An asparagine, followed directly by a histidine, lies on a helix of the target, the pyridoxamine 5'-phosphate oxidase Alr4036 family FMN-binding domain-containing protein from Cyclobacterium. Its amide can both donate and accept hydrogen bonds.

The target sequence, which may be one domain of the protein, is: MLFTASSSQKEVWSIIKNHLHLGASDPKHPFHFVNLCTLDGDQPDSRYVVLREVNAALQLFIYTDSRSEKIAQINKNPNVSLLFYHAEERCQVKINGKANIVSNTEIHKEHWKSIQKDAQKGYQSILAPKTTVSRPEEGWEQKSDFQSKNFSVISILPDQIECLQLDRRGHLRIAFDKVKNNWIPAWLVP

The starting design, an 86-residue minibinder with no reliably predicted pose, is: GKSPRDEEIERLIELFRKIAKKLKMSESDVEKAIRKALKSQVPSPKDFAFALIDVLYEMSDDKKSKKSKRKILRVAFILAKLFLRR

Backbone model:
Amino acid sequence: MLFTASSSQKEVWSIIKNHLHLGASDPKHPFHFVNLCTLDGDQPDSRYVVLREVNAALQLFIYTDSRSEKIAQINKNPNVSLLFYHAEERCQVKINGKANIVSNTEIHKEHWKSIQKDAQKGYQSILAPKTTVSRPEEGWEQKSDFQSKNFSVISILPDQIECLQLDRRGHLRIAFDKVKNNWIPAWLVP
Amino acid sequence: GKSPRDEEIERLIELFRKIAKKLKMSESDVEKAIRKALKSQVPSPKDFAFALIDVLYEMSDDKKSKKSKRKILRVAFILAKLFLRR
């Protein structure tokens, strides 16, 4: 379990922050892949994304192709949800917040340089993601090093984090709500 | 004599120094992190460990060099695994 009934709210907060940082830095951590939910008008849309970076302010960073539907959706409505699950510890973490497409060229360049050249080649695809093809390999055509025009960085600033810890003796639910730059904890009915 | 609380915090600091040295984190950053964590005046050795890890995340954000940032983050991750896994 990530936390128990005897854990203080402060202890839970520190544990969750540390697991988010581990998710970004350790590809084997359960939080490395996360479900990102966006809005397509009134319709929820979702997909797994890779948690790439978390800073001390809990700003979360993910990478995507600029031509993807999630970019257009976020530009129209920045409200997003992230859903993490730690299967071994049986703990769900939900993060609500606002997404922003990073426009700062130095930050964008920094992130572009941080990914390996093999991964950079994924953004050189001639065809946009989800383009219909006759056979799977037809979408693999690519070329030209050093181009990041199809690479986008999404930053997510959380305003609520909710944790559900499953326990056969009684489930535990805690929320952290951001109020005026402070995170206010509250135990909730699971 | 020192309290059991203070002795446990000293042991945590010594463990941090060993890990930081092994991962080649600079001594100036190590000492800065210890000073900042001690200033938080937390009530328990476990809370000191959490404060130290939070300081390391803040320090990593301030580094211009990716190499220095990675060293600090790797130290923080090892400490988190050691202190937060029961």

All structures and binding changes here are computed predictions, not measurements. Every substitution is made in the binder.

## Candidate 1: positions 66 and 81

The predicted consequence of p.Lys66Leu/p.Lys81Val for complex formation is a loss relative to the start. Two charged residues in helix 4 become hydrophobic, but neither design docks convincingly, so contacts cannot explain the result.

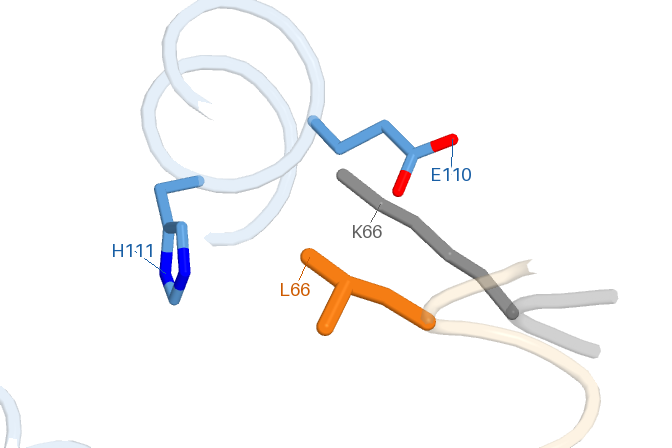
Substitution p.Lys66Leu with target Glu110 and His111, the old binder overlaid on the new pose; the old side chain is gray, the new one orange and target residues blue. Dashes in these pictures mark polar contacts in a single prediction; the text follows the consensus of the predictions, so the two can differ.

## Candidate 2: positions 47, 53 and 54

In the model, p.Asp47Trp/p.Ile53Asn/p.Asp54Trp renders the binder less potent than the start. Helix 3 trades two acids for bulky rings and an isoleucine for an amide, still without a trustworthy pose to interpret. The starting design stays.

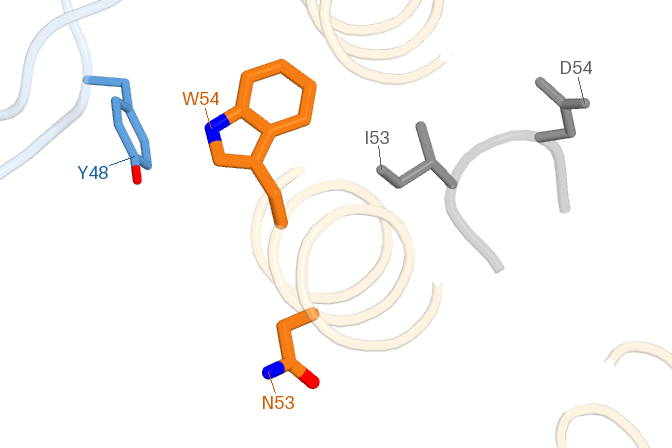
Substitutions p.Ile53Asn/p.Asp54Trp with target Tyr48, the old binder overlaid on the new pose.

## Candidate 3: positions 70, 80 and 84

The predicted affinity of p.Arg70Leu/p.Ala80Leu/p.Leu84Ile comes out ahead of the start, making this the best design so far. Helix 4 now has a defined place: Leu70 rests against target Ser25, Leu80 against target Ser14, Ile15 and Asn18, and Ile84 against target Glu11. Together they plausibly form a nonpolar stripe along the target helix, although their contributions cannot be separated.

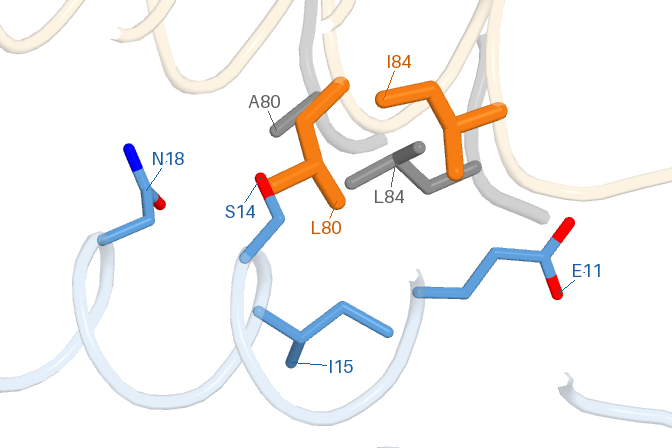
Substitutions p.Ala80Leu/p.Leu84Ile with target Glu11, Ser14, Ile15 and Asn18, the old binder overlaid on the new pose.

## Candidate 4: positions 57 and 85

The computed effect of p.Tyr57Ile/p.Arg85Ala on binding is strongly detrimental, and candidate 3 stands. Binder Tyr57 lies against target Lys17, Asn18 and His21 and hydrogen-bonds to the Asn18 side chain and backbone, while Arg85 only grazes target Met1. With both replaced, the pose becomes uncertain. Losing the tyrosine's hydrogen bonds may matter in this background, but neither substitution is tested alone.

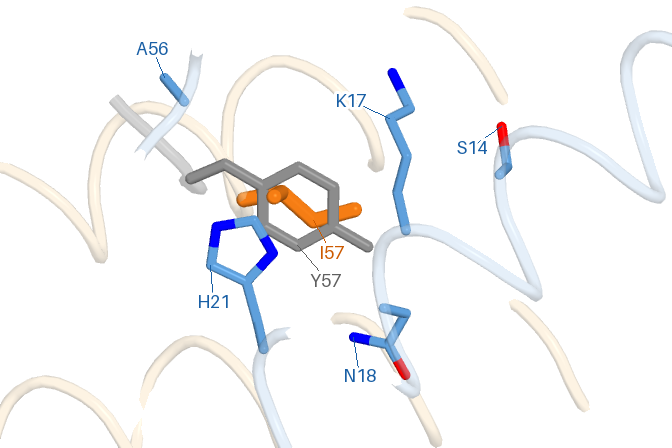
Substitution p.Tyr57Ile with target Lys17, Asn18 and His21.

## Candidate 5: positions 43, 57 and 77

With p.Pro43Lys/p.Tyr57Ile/p.Phe77Tyr, the binder is predicted to hold the target more tightly than candidate 3, and all three are kept. Ile57 preserves the packing against target Lys17, Asn18 and His21 without the hydrogen bonds, so those appear dispensable here. The ring at binder position 77 moves from target Asn18 and Leu22 to His19 and Leu22, while loop position 43 makes no lasting contact before or after.

Elsewhere, binder Asp54 gains a hydrogen bond to target Ser14 and binder Lys66 bonds to the target backbone, while contacts with target Lys10 are lost. No single substitution can be credited.

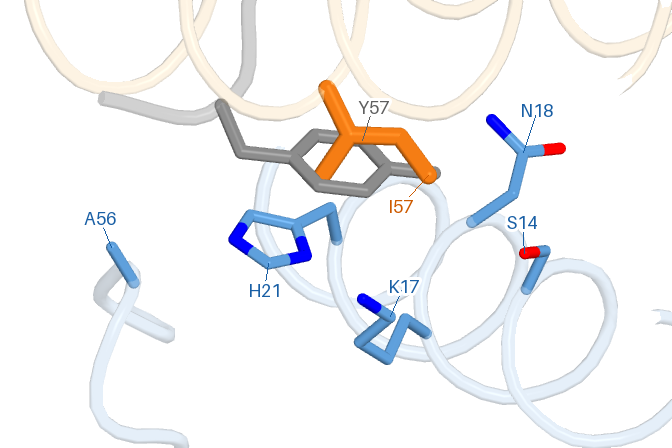
Substitution p.Tyr57Ile with target Ser14, Lys17, Asn18, His21 and Ala56.

## Candidate 6: positions 76 and 86

For p.Ala76Tyr/p.Arg86Asn, the prediction is a large loss in affinity, so candidate 5 remains. Binder Ala76 sits just within reach of target Asn18, and Arg86 forms a salt bridge with target Glu89. The variant has no dependable pose. Crowding by the tyrosine, loss of the charge pair, or both could be responsible.

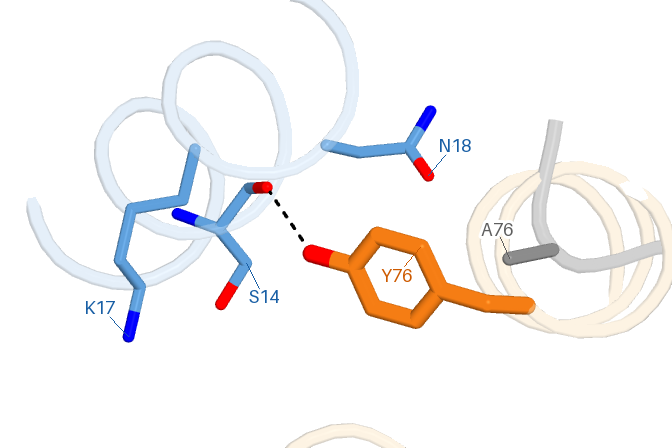
Substitution p.Ala76Tyr with target Ser14, Lys17 and Asn18.

## Candidate 7: positions 77 and 81

The modelled consequence of p.Tyr77Ser/p.Lys81Met is a loss in binding against candidate 5, and the pair is discarded. Ser77 merely brushes target Asn18, where the tyrosine covers target His19 and Leu22. Uncharged Met81 cannot keep the lysine's salt bridge with target Glu89. Packing gained by binder Phe50, Leu80 and Ile84 apparently does not compensate.

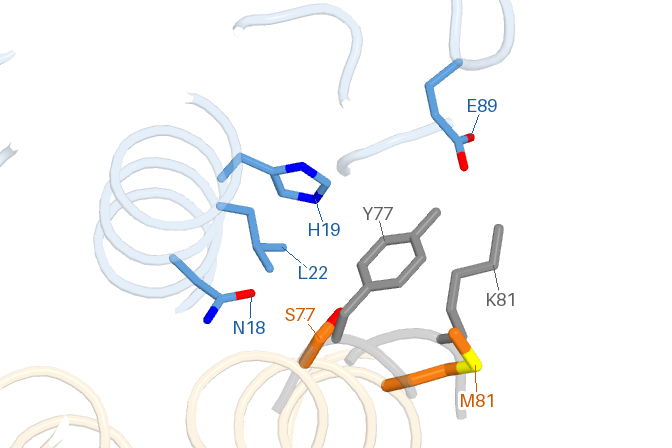
Substitutions p.Tyr77Ser/p.Lys81Met with target Asn18, His19, Leu22 and Glu89.

## Candidate 8: position 53

On its own, p.Ile53Asn is predicted to render the binder more potent than candidate 5, and it is carried forward. The isoleucine has no stable partner, whereas Asn53 hydrogen-bonds to target Asn18. Pairing one amide with another probably explains the gain, perhaps helped by renewed contacts from binder Asp47 and Phe50 to target Lys10. The same substitution appears in candidate 2, but alongside two tryptophans and in a binder with no settled pose.

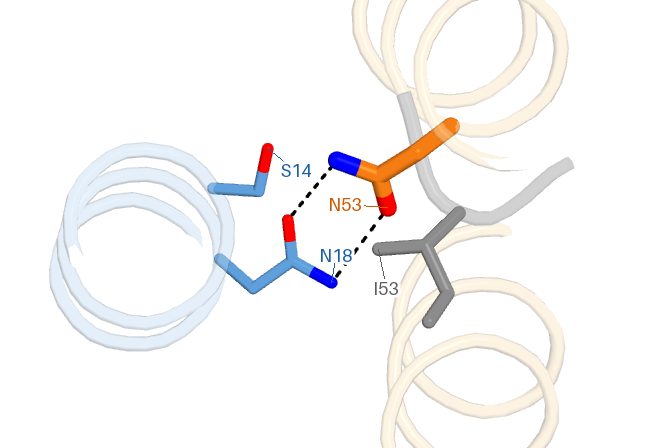
Substitution p.Ile53Asn with target Ser14 and Asn18.

## Candidate 9: position 50

The computed affinity of p.Phe50Asn falls far behind candidate 8, which stays the best design so far. Phe50 lies across target Lys10, Glu11 and Ser14. The asparagine still touches the first two and hydrogen-bonds to Ser14, but binder Asn53 loses its bond to target Asn18 and binder Leu80 leaves target Ile15. A broad ring seems to seat the helix better than a small amide, since even charged target side chains offer carbon atoms to pack against.

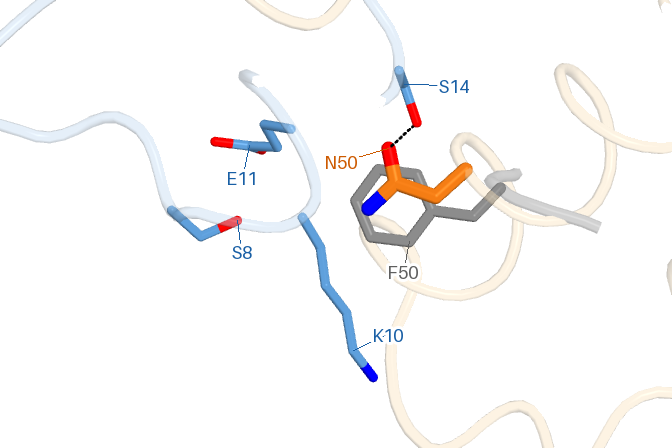
Substitution p.Phe50Asn with target Ser8, Lys10, Glu11 and Ser14.

## Candidate 10: positions 3 and 73

The predicted effect of p.Ser3Glu/p.Leu73Arg on binding is about neutral, leaving candidate 8 in place. Arg73 retains the leucine's packing against target His21 and Leu22. It adds hydrogen bonds to target Ser25 and the backbone of His21 and Val54, plus a salt bridge with target Glu53. However, binder Asp47 and Asp54 lose their salt bridges with target Lys10 and Lys17, which may cancel the benefit. Position 3 has no consistent contact.

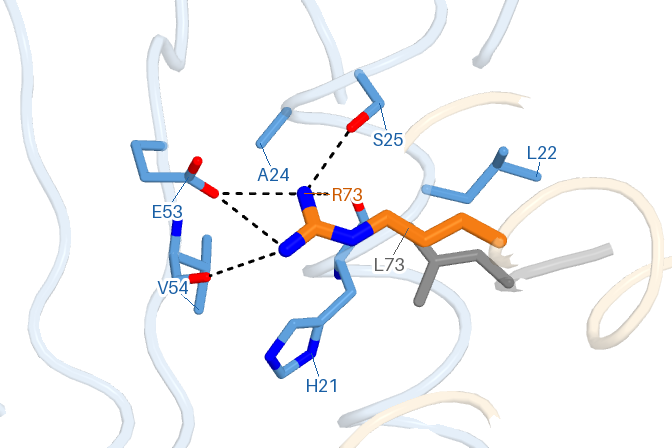
Substitution p.Leu73Arg with target His21, Leu22, Ser25, Glu53 and Val54.

## Candidate 11: positions 61 and 84

With p.Asp61Gly/p.Ile84Val, the design is expected to bind much like candidate 8, and neither substitution is kept. Gly61 gives up the aspartate's packing against target Asn55 and its hydrogen bond to the target Ala56 backbone. The shorter Val84 reaches target Glu11 but no longer Ile15. These lost contacts do not explain the unchanged outcome.

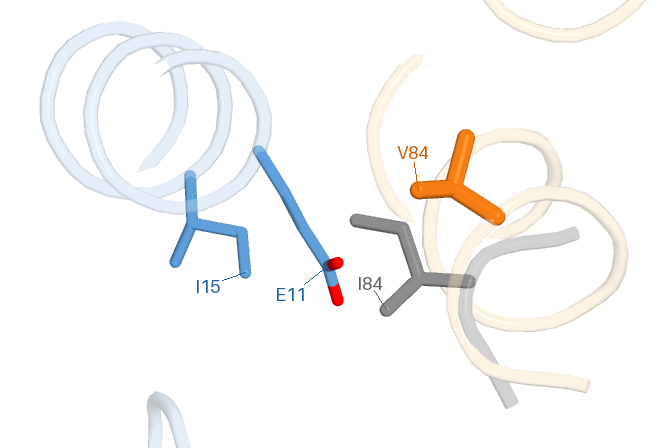
Substitution p.Ile84Val with target Glu11 and Ile15.

## Candidate 12: positions 54 and 73

For p.Asp54Glu/p.Leu73Arg, the prediction is a gain in affinity over candidate 8, and both are adopted. Arg73 again bonds to target Ser25, Glu53 and the backbone of His21 and Val54, a setting suited to its positive, donor-rich guanidinium group. Binder Lys69 also pairs with target Glu53. Glu54 only skims target Lys17, losing the aspartate's salt bridge. Because candidate 10 has the same arginine without a gain, its value seems to depend on the accompanying substitution.

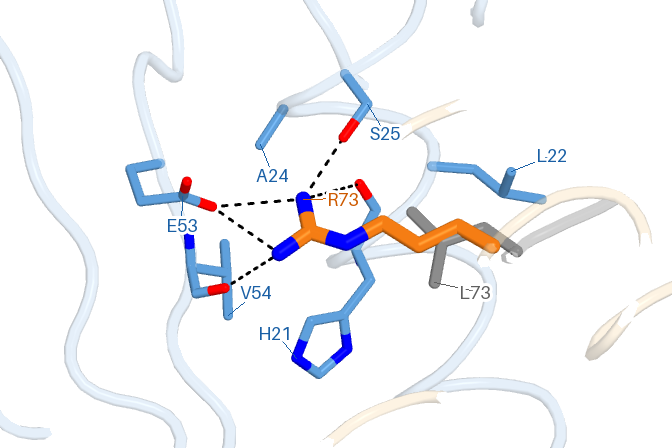
Substitution p.Leu73Arg with target His21, Ala24, Ser25, Glu53 and Val54.

## Candidate 13: position 77

The computed consequence of p.Tyr77Thr for complex formation is a large loss, so candidate 12 is retained. Tyr77 covers target Asn18, His19 and Leu22 and hydrogen-bonds to His19. With threonine the pose shifts: Thr77 meets target Ser25 instead, and binder Lys46 and Asp47 lose their salt bridges with target Glu11 and Lys10. As the serine variant also suggests, a small hydroxyl side chain appears unable to replace the anchoring ring.

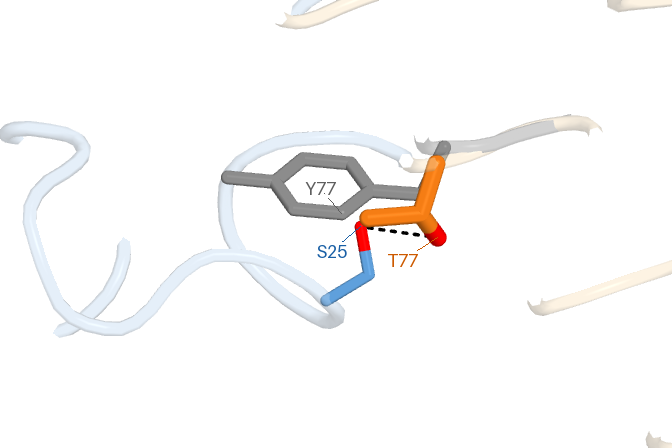
Substitution p.Tyr77Thr with target Ser25, the old binder overlaid on the new pose.

## Candidate 14: positions 79 and 85

In the model, p.Leu79Ala/p.Arg85Ala renders the binder more potent than candidate 12, giving a new best design so far. Neither position holds a target contact before or after, and binder Asp47 loses its salt bridge with target Lys10, so contacts do not account for the gain. Ala85, also present in candidate 4, is evidently tolerated here.

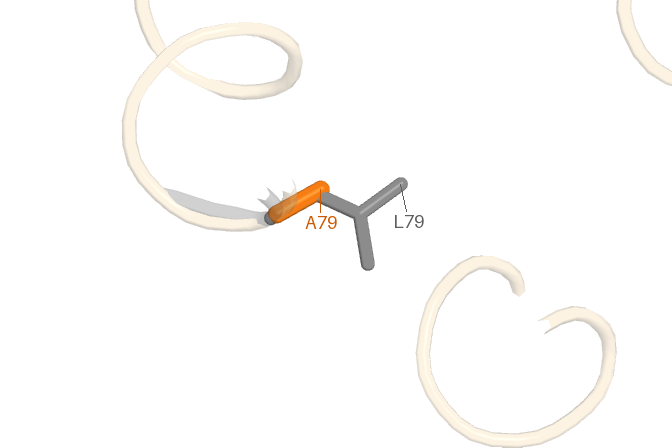
Substitution p.Leu79Ala, with no target residue near enough to draw.

## Candidate 15: positions 6 and 50

The predicted affinity of p.Asp6Glu/p.Phe50Gln comes out behind candidate 14, and the pair is dropped. Position 6 has no regular target partner in either form. Gln50 scarcely reaches target Lys10 and Ser14, and binder Lys46 loses its salt bridge with target Glu11. As in candidate 9, an amide seems a poor replacement for the ring.

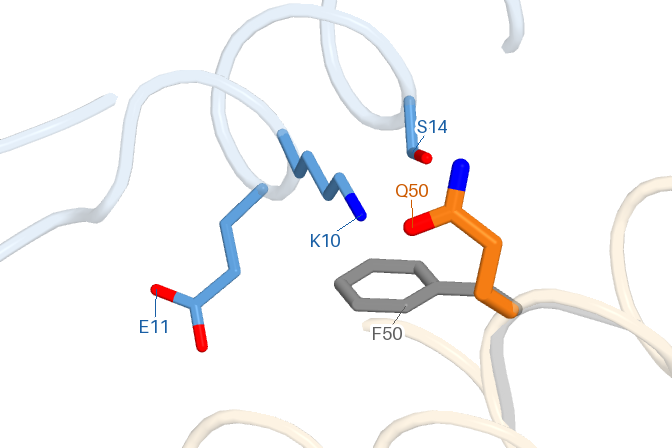
Substitution p.Phe50Gln with target Lys10, Glu11 and Ser14.

## Candidate 16: positions 53 and 84

The modelled effect of p.Asn53His/p.Ile84Phe on binding is strongly detrimental relative to candidate 14, and neither is kept. His53 maintains the hydrogen bond to target Asn18 and adds packing against it and Ser14. Phe84 keeps target Glu11 but loses Ile15, and binder Lys66 loses its bond to the target Ser114 backbone. Val84 loses Ile15 without an evident penalty in candidate 11, so added bulk at either position is a likelier cause.

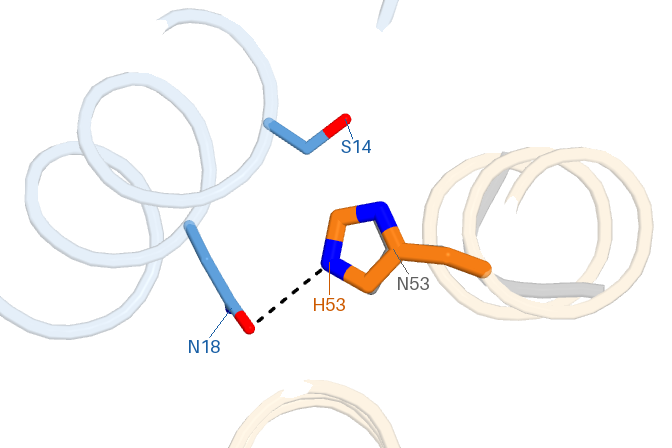
Substitution p.Asn53His with target Ser14 and Asn18.

## The resulting design

Candidate 14 is the best overall, with a confidently modelled interface and predicted binding far better than the start. It combines the substitutions of candidates 3, 5, 8, 12 and 14.

Its sequence is: GKSPRDEEIERLIELFRKIAKKLKMSESDVEKAIRKALKSQVKSPKDFAFALNEVLIEMSDDKKSKKSKLKIRRVAYIALKLFIAR

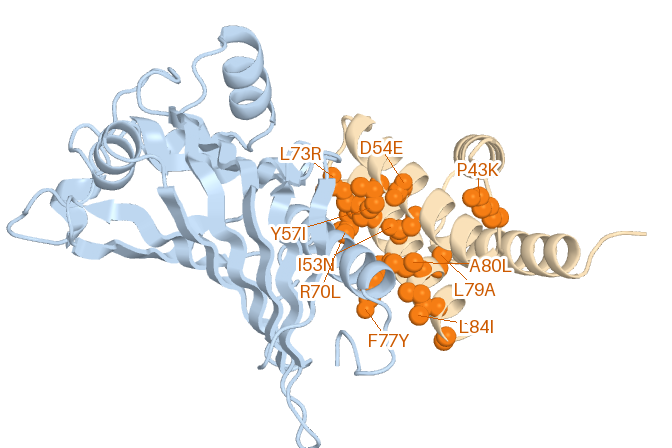
The whole final complex, with the target pale blue, the binder pale orange and side chains that differ from the start as orange spheres.

The predictions favor a binder that lays helices 3 and 4 along the target from Lys10 to Asp26. Single substitutions give the clearest support to three binder positions: an aromatic ring at 50 over target Lys10, Glu11 and Ser14, a compact amide at 53 facing target Asn18, and an aromatic ring at 77 against target His19 and Leu22.

Grouped substitutions support aliphatic side chains at binder positions 57, 70, 80 and 84. They also support Arg73, accompanied by Glu54, reaching target Glu53 and the nearby backbone. Binder Lys46, Lys69 and Arg74 supply further positive charge, pairing with target Glu11, Glu53 and Asp26 respectively.

The predictions disfavor amides at binder position 50 and small polar residues at 77, even when these make a new hydrogen bond. Less certainly, since each is tried only in combination, they also disfavor rings at 53, 76 and 84.